Nanobody design against a peptidoglycan binding-like domain

The starting design is a 123-residue nanobody (VHH) modelled against a peptidoglycan binding-like domain-containing protein. The target sequence may be just one domain of that protein.

Target: MHKFSTVKSGSYGTDVIVLQTVLSLLHYTGKDGKPLTIDGGCGTNTVYAINSFQTSMRAYGYECGTNGVNDGCFGESCWKVLGVVM

Starting design: QVQLVESGGGLVQAGGSLRLSCAASGATKKPLSITWFRQAPGKEREFVAAVRLIRDITTYLPSVKGRFTISRDNAKNTVYLQMSSLKPEDTAVYYCGGSPSLLSRRESDILYWGQGTQVTVSS

Residues are numbered sequentially along each chain, without an antibody numbering scheme. All structures and outcomes here come from computational prediction, and none has been confirmed by experiment.

All three binder loops meet the target. In CDR1, K29, K30 and L32 gather around target Y60 and Y62. In CDR2, L53 and I54 also lie against Y60, while R52 and R55 hydrogen bond to the backbone of target L26 and H27. In CDR3, P100 meets target Y62, and L102 and L103 cover target L25, L26, V85 and M86. Each trial alters the incumbent, the best design so far, and is compared with it.

Trial 1 makes I54W in CDR2, where the isoleucine rests against target S56 and Y60. The variant scores as detrimental to predicted binding. The model cannot place it reliably on the target, so there are no new contacts to read. The rigid indole is probably too large for the space beside this helix, and I54 stays.

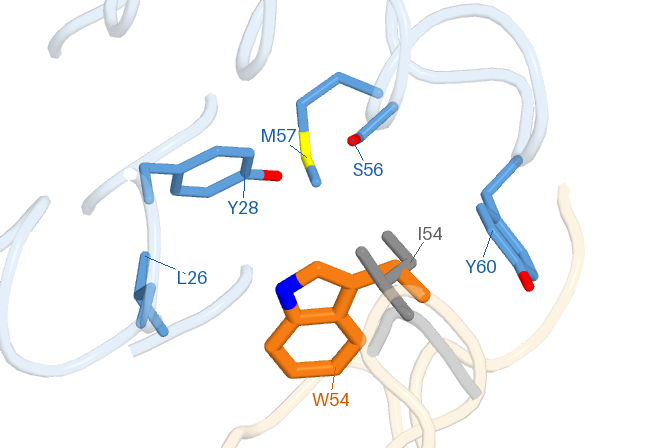
I54W near target S56, M57 and Y60, with the old side chain gray, the new one orange and target residues blue, as in all the close-ups. Dashes in these pictures mark polar contacts in a single prediction; the text goes by what most predictions agree on, which may be fewer bonds.

Trial 2 combines P100H, S101A and L103F in CDR3. The proline touches target Y62, the serine grazes V85 and M86, and the leucine contacts L25, L26 and M86. The predicted outcome is a much more stable complex, and this design becomes the incumbent. H100 keeps the contact with Y62 and adds a hydrogen bond, while A101 lies lightly along target K80 to G83. F103 sits against target V22, L26 and L82 and forms a backbone hydrogen bond with L82.

The neighboring binder L102 now meets target F53, M57 and L82 and bonds to the backbone of V81, although K29 and K30 in CDR1 give up some contact. CDR3 seems to have found a better seat among the target's hydrophobic helix residues, but no single substitution can be credited.

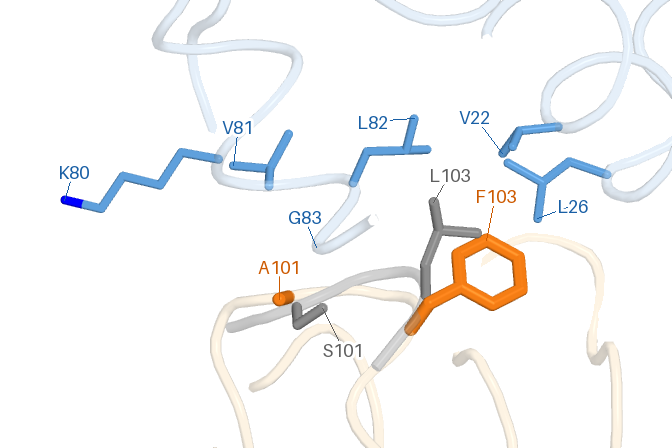
L103F and S101A near target V22, L26 and K80 to G83, with the old binder laid onto the new pose.

Trial 3 pairs L32M with L102F. Binder L32 touches target M57, Y60, Y62 and V81, and L102 touches F53, M57, V81 and L82. Our model suggests that the pair greatly hinders recognition of the target, and it finds no dependable binding pose. Both leucines sit in close hydrophobic surroundings that may not suit a longer or bulkier side chain, though their effects cannot be separated. Both are retained.

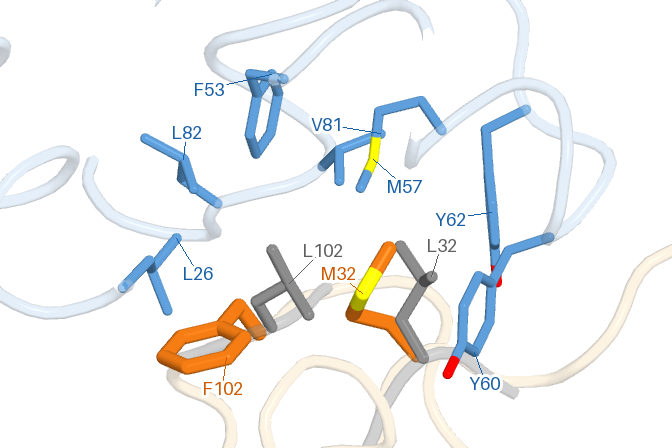
L102F and L32M among target F53, M57, Y60, Y62, V81 and L82.

Trial 4 makes K29F in CDR1, replacing a lysine that lies against target Y62. The computed verdict is strongly detrimental, and the placement of the binder becomes uncertain. A ring beside a tyrosine might be expected to stack, and the contacts do not explain the loss. Perhaps this spot needs a flexible chain whose charged tip can stay in water. K29 remains.

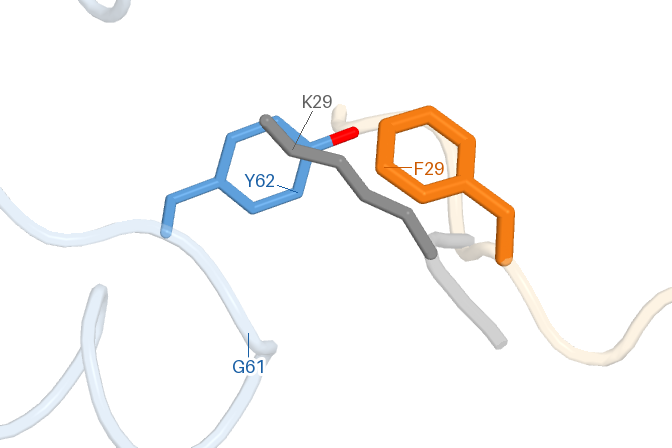
K29F beside target G61 and Y62, with the variant laid onto the earlier design's pose.

Trial 5 combines R55F with L102F. The arginine hydrogen bonds to the backbone of target H27 and touches Y28, while the leucine sits against F53, M57 and L82. The pair is predicted to destabilize the complex and is dropped. F55 contacts target L26, Y28 and M57 but lacks the bond to H27. F102 keeps the leucine's partners and adds a backbone bond to L82. However, binder L32 and I54 lose target M57, and binder L53 loses its backbone bond to Y60. The rings may gain their contacts by displacing their neighbors.

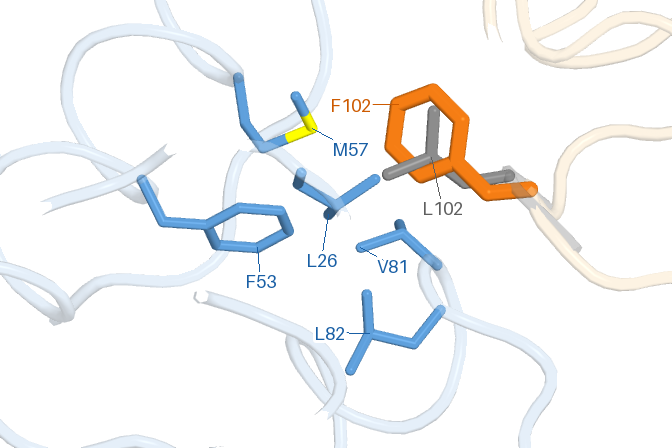
L102F among target L26, F53, M57, V81 and L82.

Trial 6 makes P31L, L32H and R55Y. The proline only brushes target Y60 and Y62, L32 fills the space among M57, Y60, Y62 and V81, and R55 engages H27 and Y28. Our model suggests a severe loss of recognition, with no trustworthy pose, so the incumbent stands. A polar histidine in a hydrophobic site is a plausible cause, but so are a loosened CDR1 and a ring at position 55.

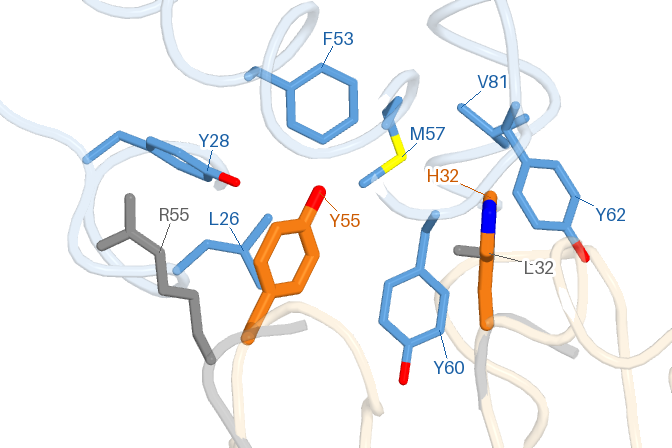
R55Y and L32H near target L26, Y28, M57, Y60 and Y62, with the variant laid onto the earlier design's pose.

Trial 7 pairs L53S with I54L in CDR2. Binder L53 lies against target Y60 and bonds to it through the backbone, and I54 touches M57 and Y60. The variant scores as highly detrimental to predicted binding and is set aside. S53 still touches Y60, but the hydrogen bond is gone. L54 keeps the isoleucine's partners and adds target S56, while binder L102 loses M57. A smaller side chain at 53 or different branching at 54 could reshape the loop enough to weaken its hold on Y60.

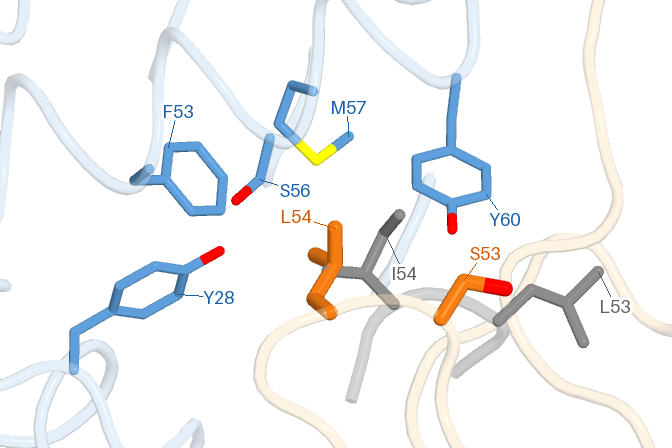
I54L and L53S beside target S56, M57 and Y60.

Trial 8 makes L53M alone, at the same leucine that touches and bonds to target Y60. The predicted outcome is a far less stable complex, so L53 stays. Methionine preserves both interactions, and the only contact lost is between binder I57 and target L26, which hardly explains so large a drop. Together with the serine variant, this hints that leucine's particular shape supports CDR2.

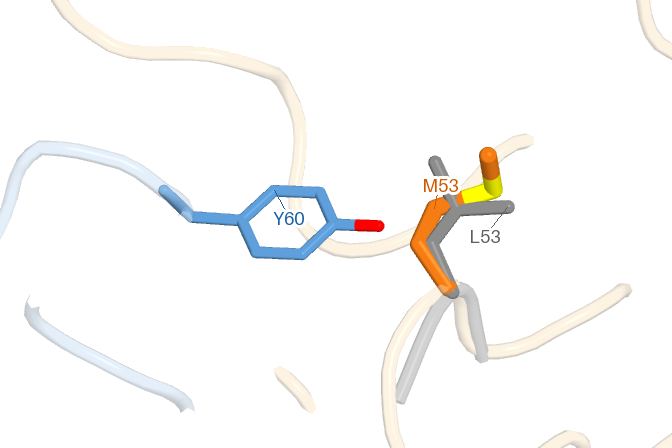
L53M beside target Y60, with the old binder laid onto the new pose.

Trial 9 makes L32P, at the CDR1 leucine that touches target M57, Y60, Y62 and V81. Our model suggests that this hinders recognition, and it is not kept. Proline reaches only Y62 and V81. Binder L53 loses its bond to Y60 and H100 loses Y62 altogether, despite new contacts from binder K29 and I54. Leucine probably fits this site closely enough to hold the other two loops in position as well.

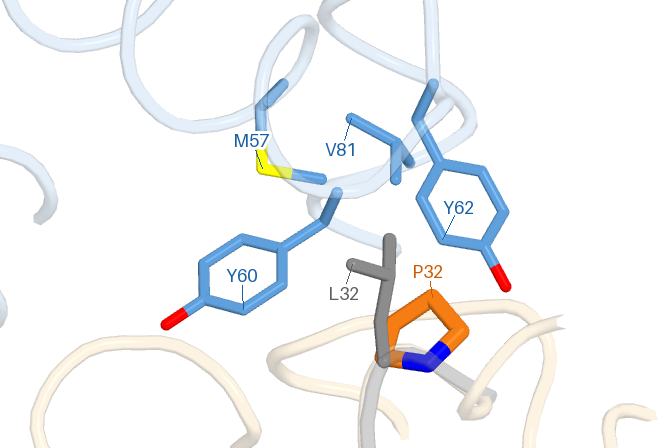
L32P among target M57, Y60, Y62 and V81.

Trial 10 combines R55G in CDR2 with S104R in CDR3. R55 bonds to the backbone of target H27 and touches Y28, whereas S104 has no consistent partner. The computed verdict is beneficial, and the variant becomes the incumbent. G55 bonds to H27 through its own backbone, and R104 reaches target G83. Binder I54 gains Y28, K29 regains G61 and K30 recovers its backbone bond to Y60, while L102 loses M57. Glycine may let CDR2 settle closer, and arginine may extend the edge of the interface. Either could account for the gain.

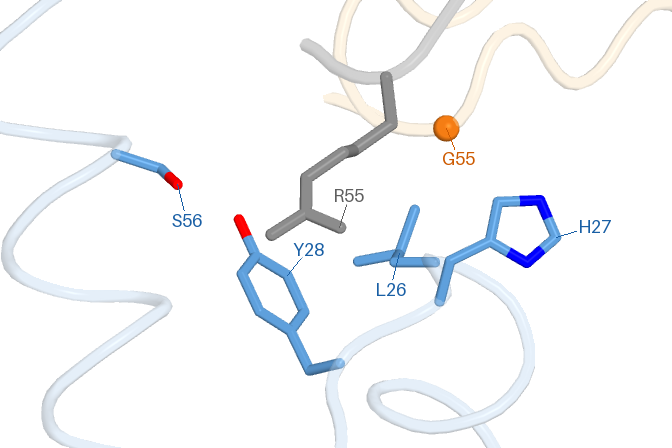
R55G near target L26, H27, Y28 and S56.

Trial 11 makes K29F, L102F and R104K. K29 touches target G61 and Y62, L102 sits against F53 and L82, and R104 touches G83. The predicted outcome is heavy destabilization, with no well-defined pose, and none of the three is kept. K29F had a similar effect alone and could be enough to explain this, so little can be said about lysine at 104.

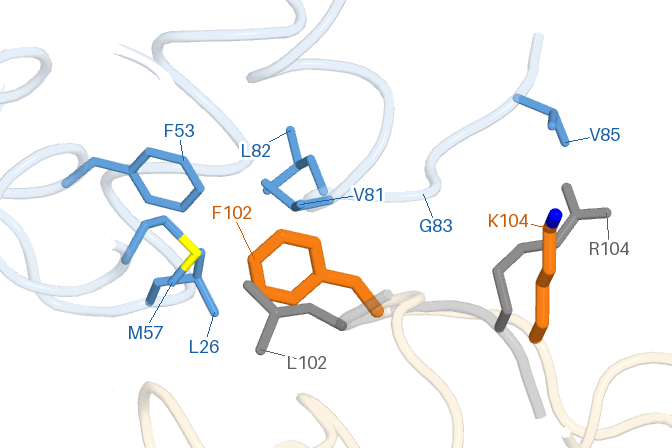
L102F and R104K near target F53, V81, L82 and G83, with the variant laid onto the earlier design's pose.

Trial 12 makes R52T in CDR2. This arginine bonded to the backbone of target L26 in the starting design but has no lasting contact in the incumbent. Our model suggests that the substitution enhances recognition, and it is carried forward. T52 only grazes L26, binder A101 settles against target V81, and binder I57 loses L26. These small shifts do not clearly explain the gain. Removing a long, charged side chain with no partner may ease the fit beside a hydrophobic surface.

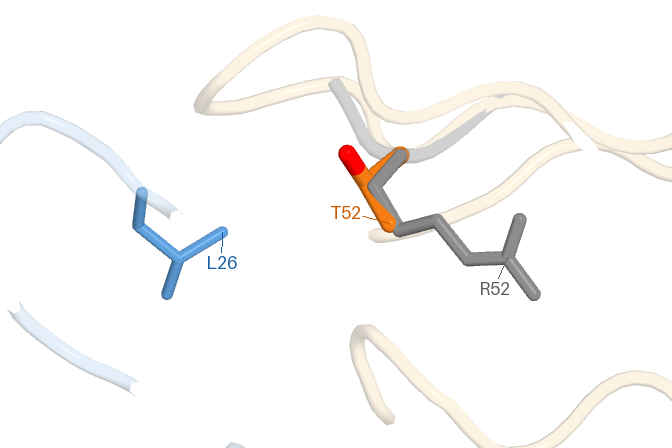
R52T beside target L26.

Trial 13 makes L102I, F103Q and R104E in CDR3. L102 touches target F53 and L82, F103 covers V22, L26 and L82, and R104 meets G83. The variant scores as strongly detrimental to predicted binding and is discarded. I102 adds contacts with target L26 and M57, but Q103 keeps only the backbone bond to L82, and E104 scarcely reaches G83. Losing the ring's hydrophobic contact is a likely cause, although the charge reversal and altered branching may contribute.

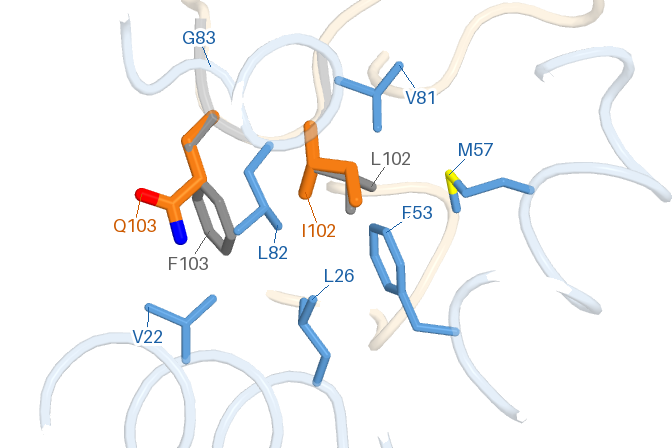
L102I and F103Q among target V22, L26, F53, M57 and L82.

Trial 14 pairs P31I with F103Y. The proline lightly touches target Y60 and Y62, and the phenylalanine lies against V22, L26 and L82. The predicted outcome is a much less stable complex, so both original residues stay. Y103 keeps the same partners, and I31 just brushes Y60. CDR1 shifts, with K29 moving from target G61 and Y62 to Y60, and K30 losing its backbone-to-backbone bond with Y60. Proline may be setting the loop's shape, or the tyrosine hydroxyl may be costly to bury.

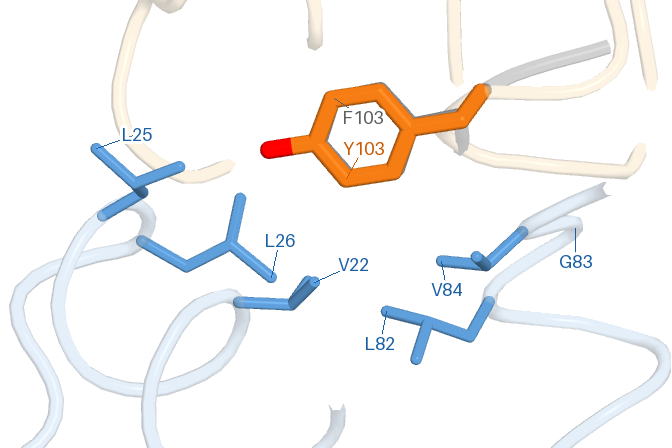
F103Y near target V22, L25, L26 and L82.

Trial 15 combines G55Y with R104I. The glycine backbone bonds to target H27, and the arginine touches G83. Our model suggests that the pair greatly hinders recognition, and the incumbent is unchanged. Y55 contacts target L26, Y28 and M57 and hydrogen bonds to Y28, while I104 finds no regular partner. Binder F103 gains a backbone bond to target V84, but K30 and L53 each lose one to Y60. As in trial 5, a ring at 55 may disturb the hold on Y60, though neither trial isolates it.

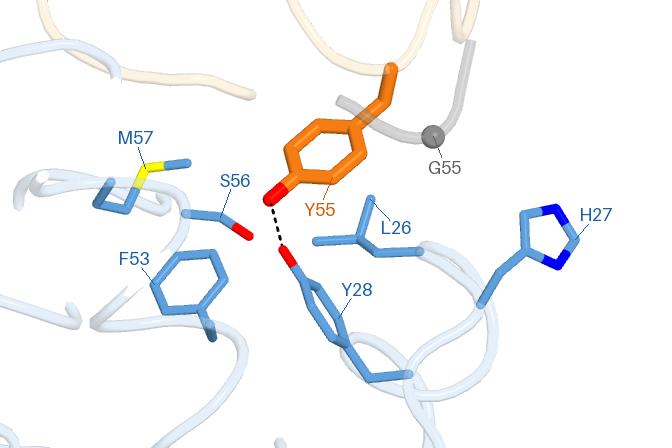
G55Y near target L26, H27, Y28 and M57.

Trial 16 makes L32F, G55V and F103S. L32 touches target M57, Y60, Y62 and V81, G55 bonds to H27, and F103 covers V22, L26 and L82. The computed verdict is strongly detrimental, no reliable pose emerges, and the variant is dropped. Crowding at 32, a less flexible backbone at 55 and lost hydrophobic surface at 103 could each be responsible.

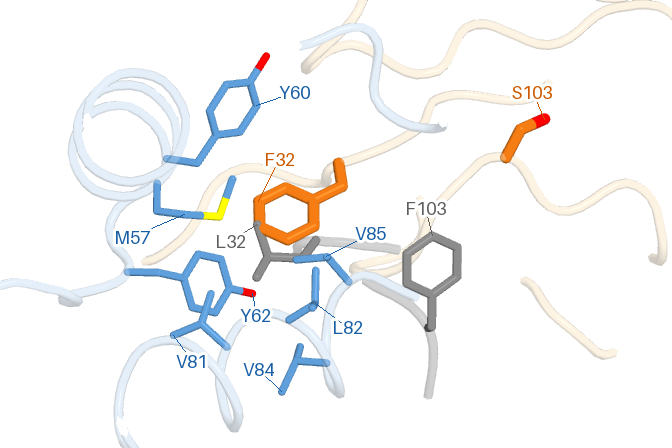
L32F and F103S near target M57, Y60, Y62, V81 and L82.

The best design overall is the one from trial 12, carrying R52T, R55G, P100H, S101A, L103F and S104R. Its interface is modelled with confidence, and its predicted binding is far better than that of the starting design.

Final design: QVQLVESGGGLVQAGGSLRLSCAASGATKKPLSITWFRQAPGKEREFVAAVTLIGDITTYLPSVKGRFTISRDNAKNTVYLQMSSLKPEDTAVYYCGGSHALFRRRESDILYWGQGTQVTVSS

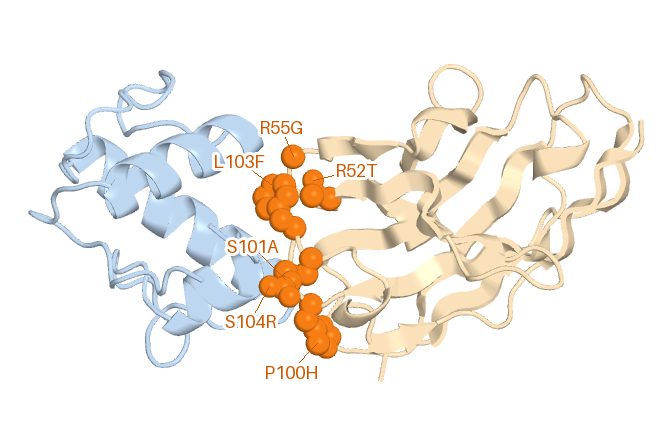
The whole final complex, with the target pale blue, the binder pale orange and side chains that differ from the start as orange spheres.

The predictions favor a binder that holds two neighboring parts of this target. Around target Y60 and Y62, they favor leucine at binder 32 and 53, isoleucine at 54, lysine at 29 and a hydrogen-bonding histidine at 100, with K30 and L53 bonding to Y60 through their backbones. On the hydrophobic surface of target V22, L26, F53, V81 and L82, they favor alanine at binder 101, leucine at 102 and phenylalanine at 103, with backbone bonds to V81 and L82. At the margins they favor threonine at 52, glycine at 55, arginine at 104 and the original proline at 31. The preferences at 31, 55 and 100 to 104 rest on combined substitutions and are less certain.

The predictions disfavor aromatic rings at binder 29, 32, 54, 55 and 102 and polar groups at 103, although among these only K29F and I54W were tried alone. They also disfavor proline at 32 and methionine at 53. Added contacts generally do not pay off when they come with the loss of a backbone bond to target Y60.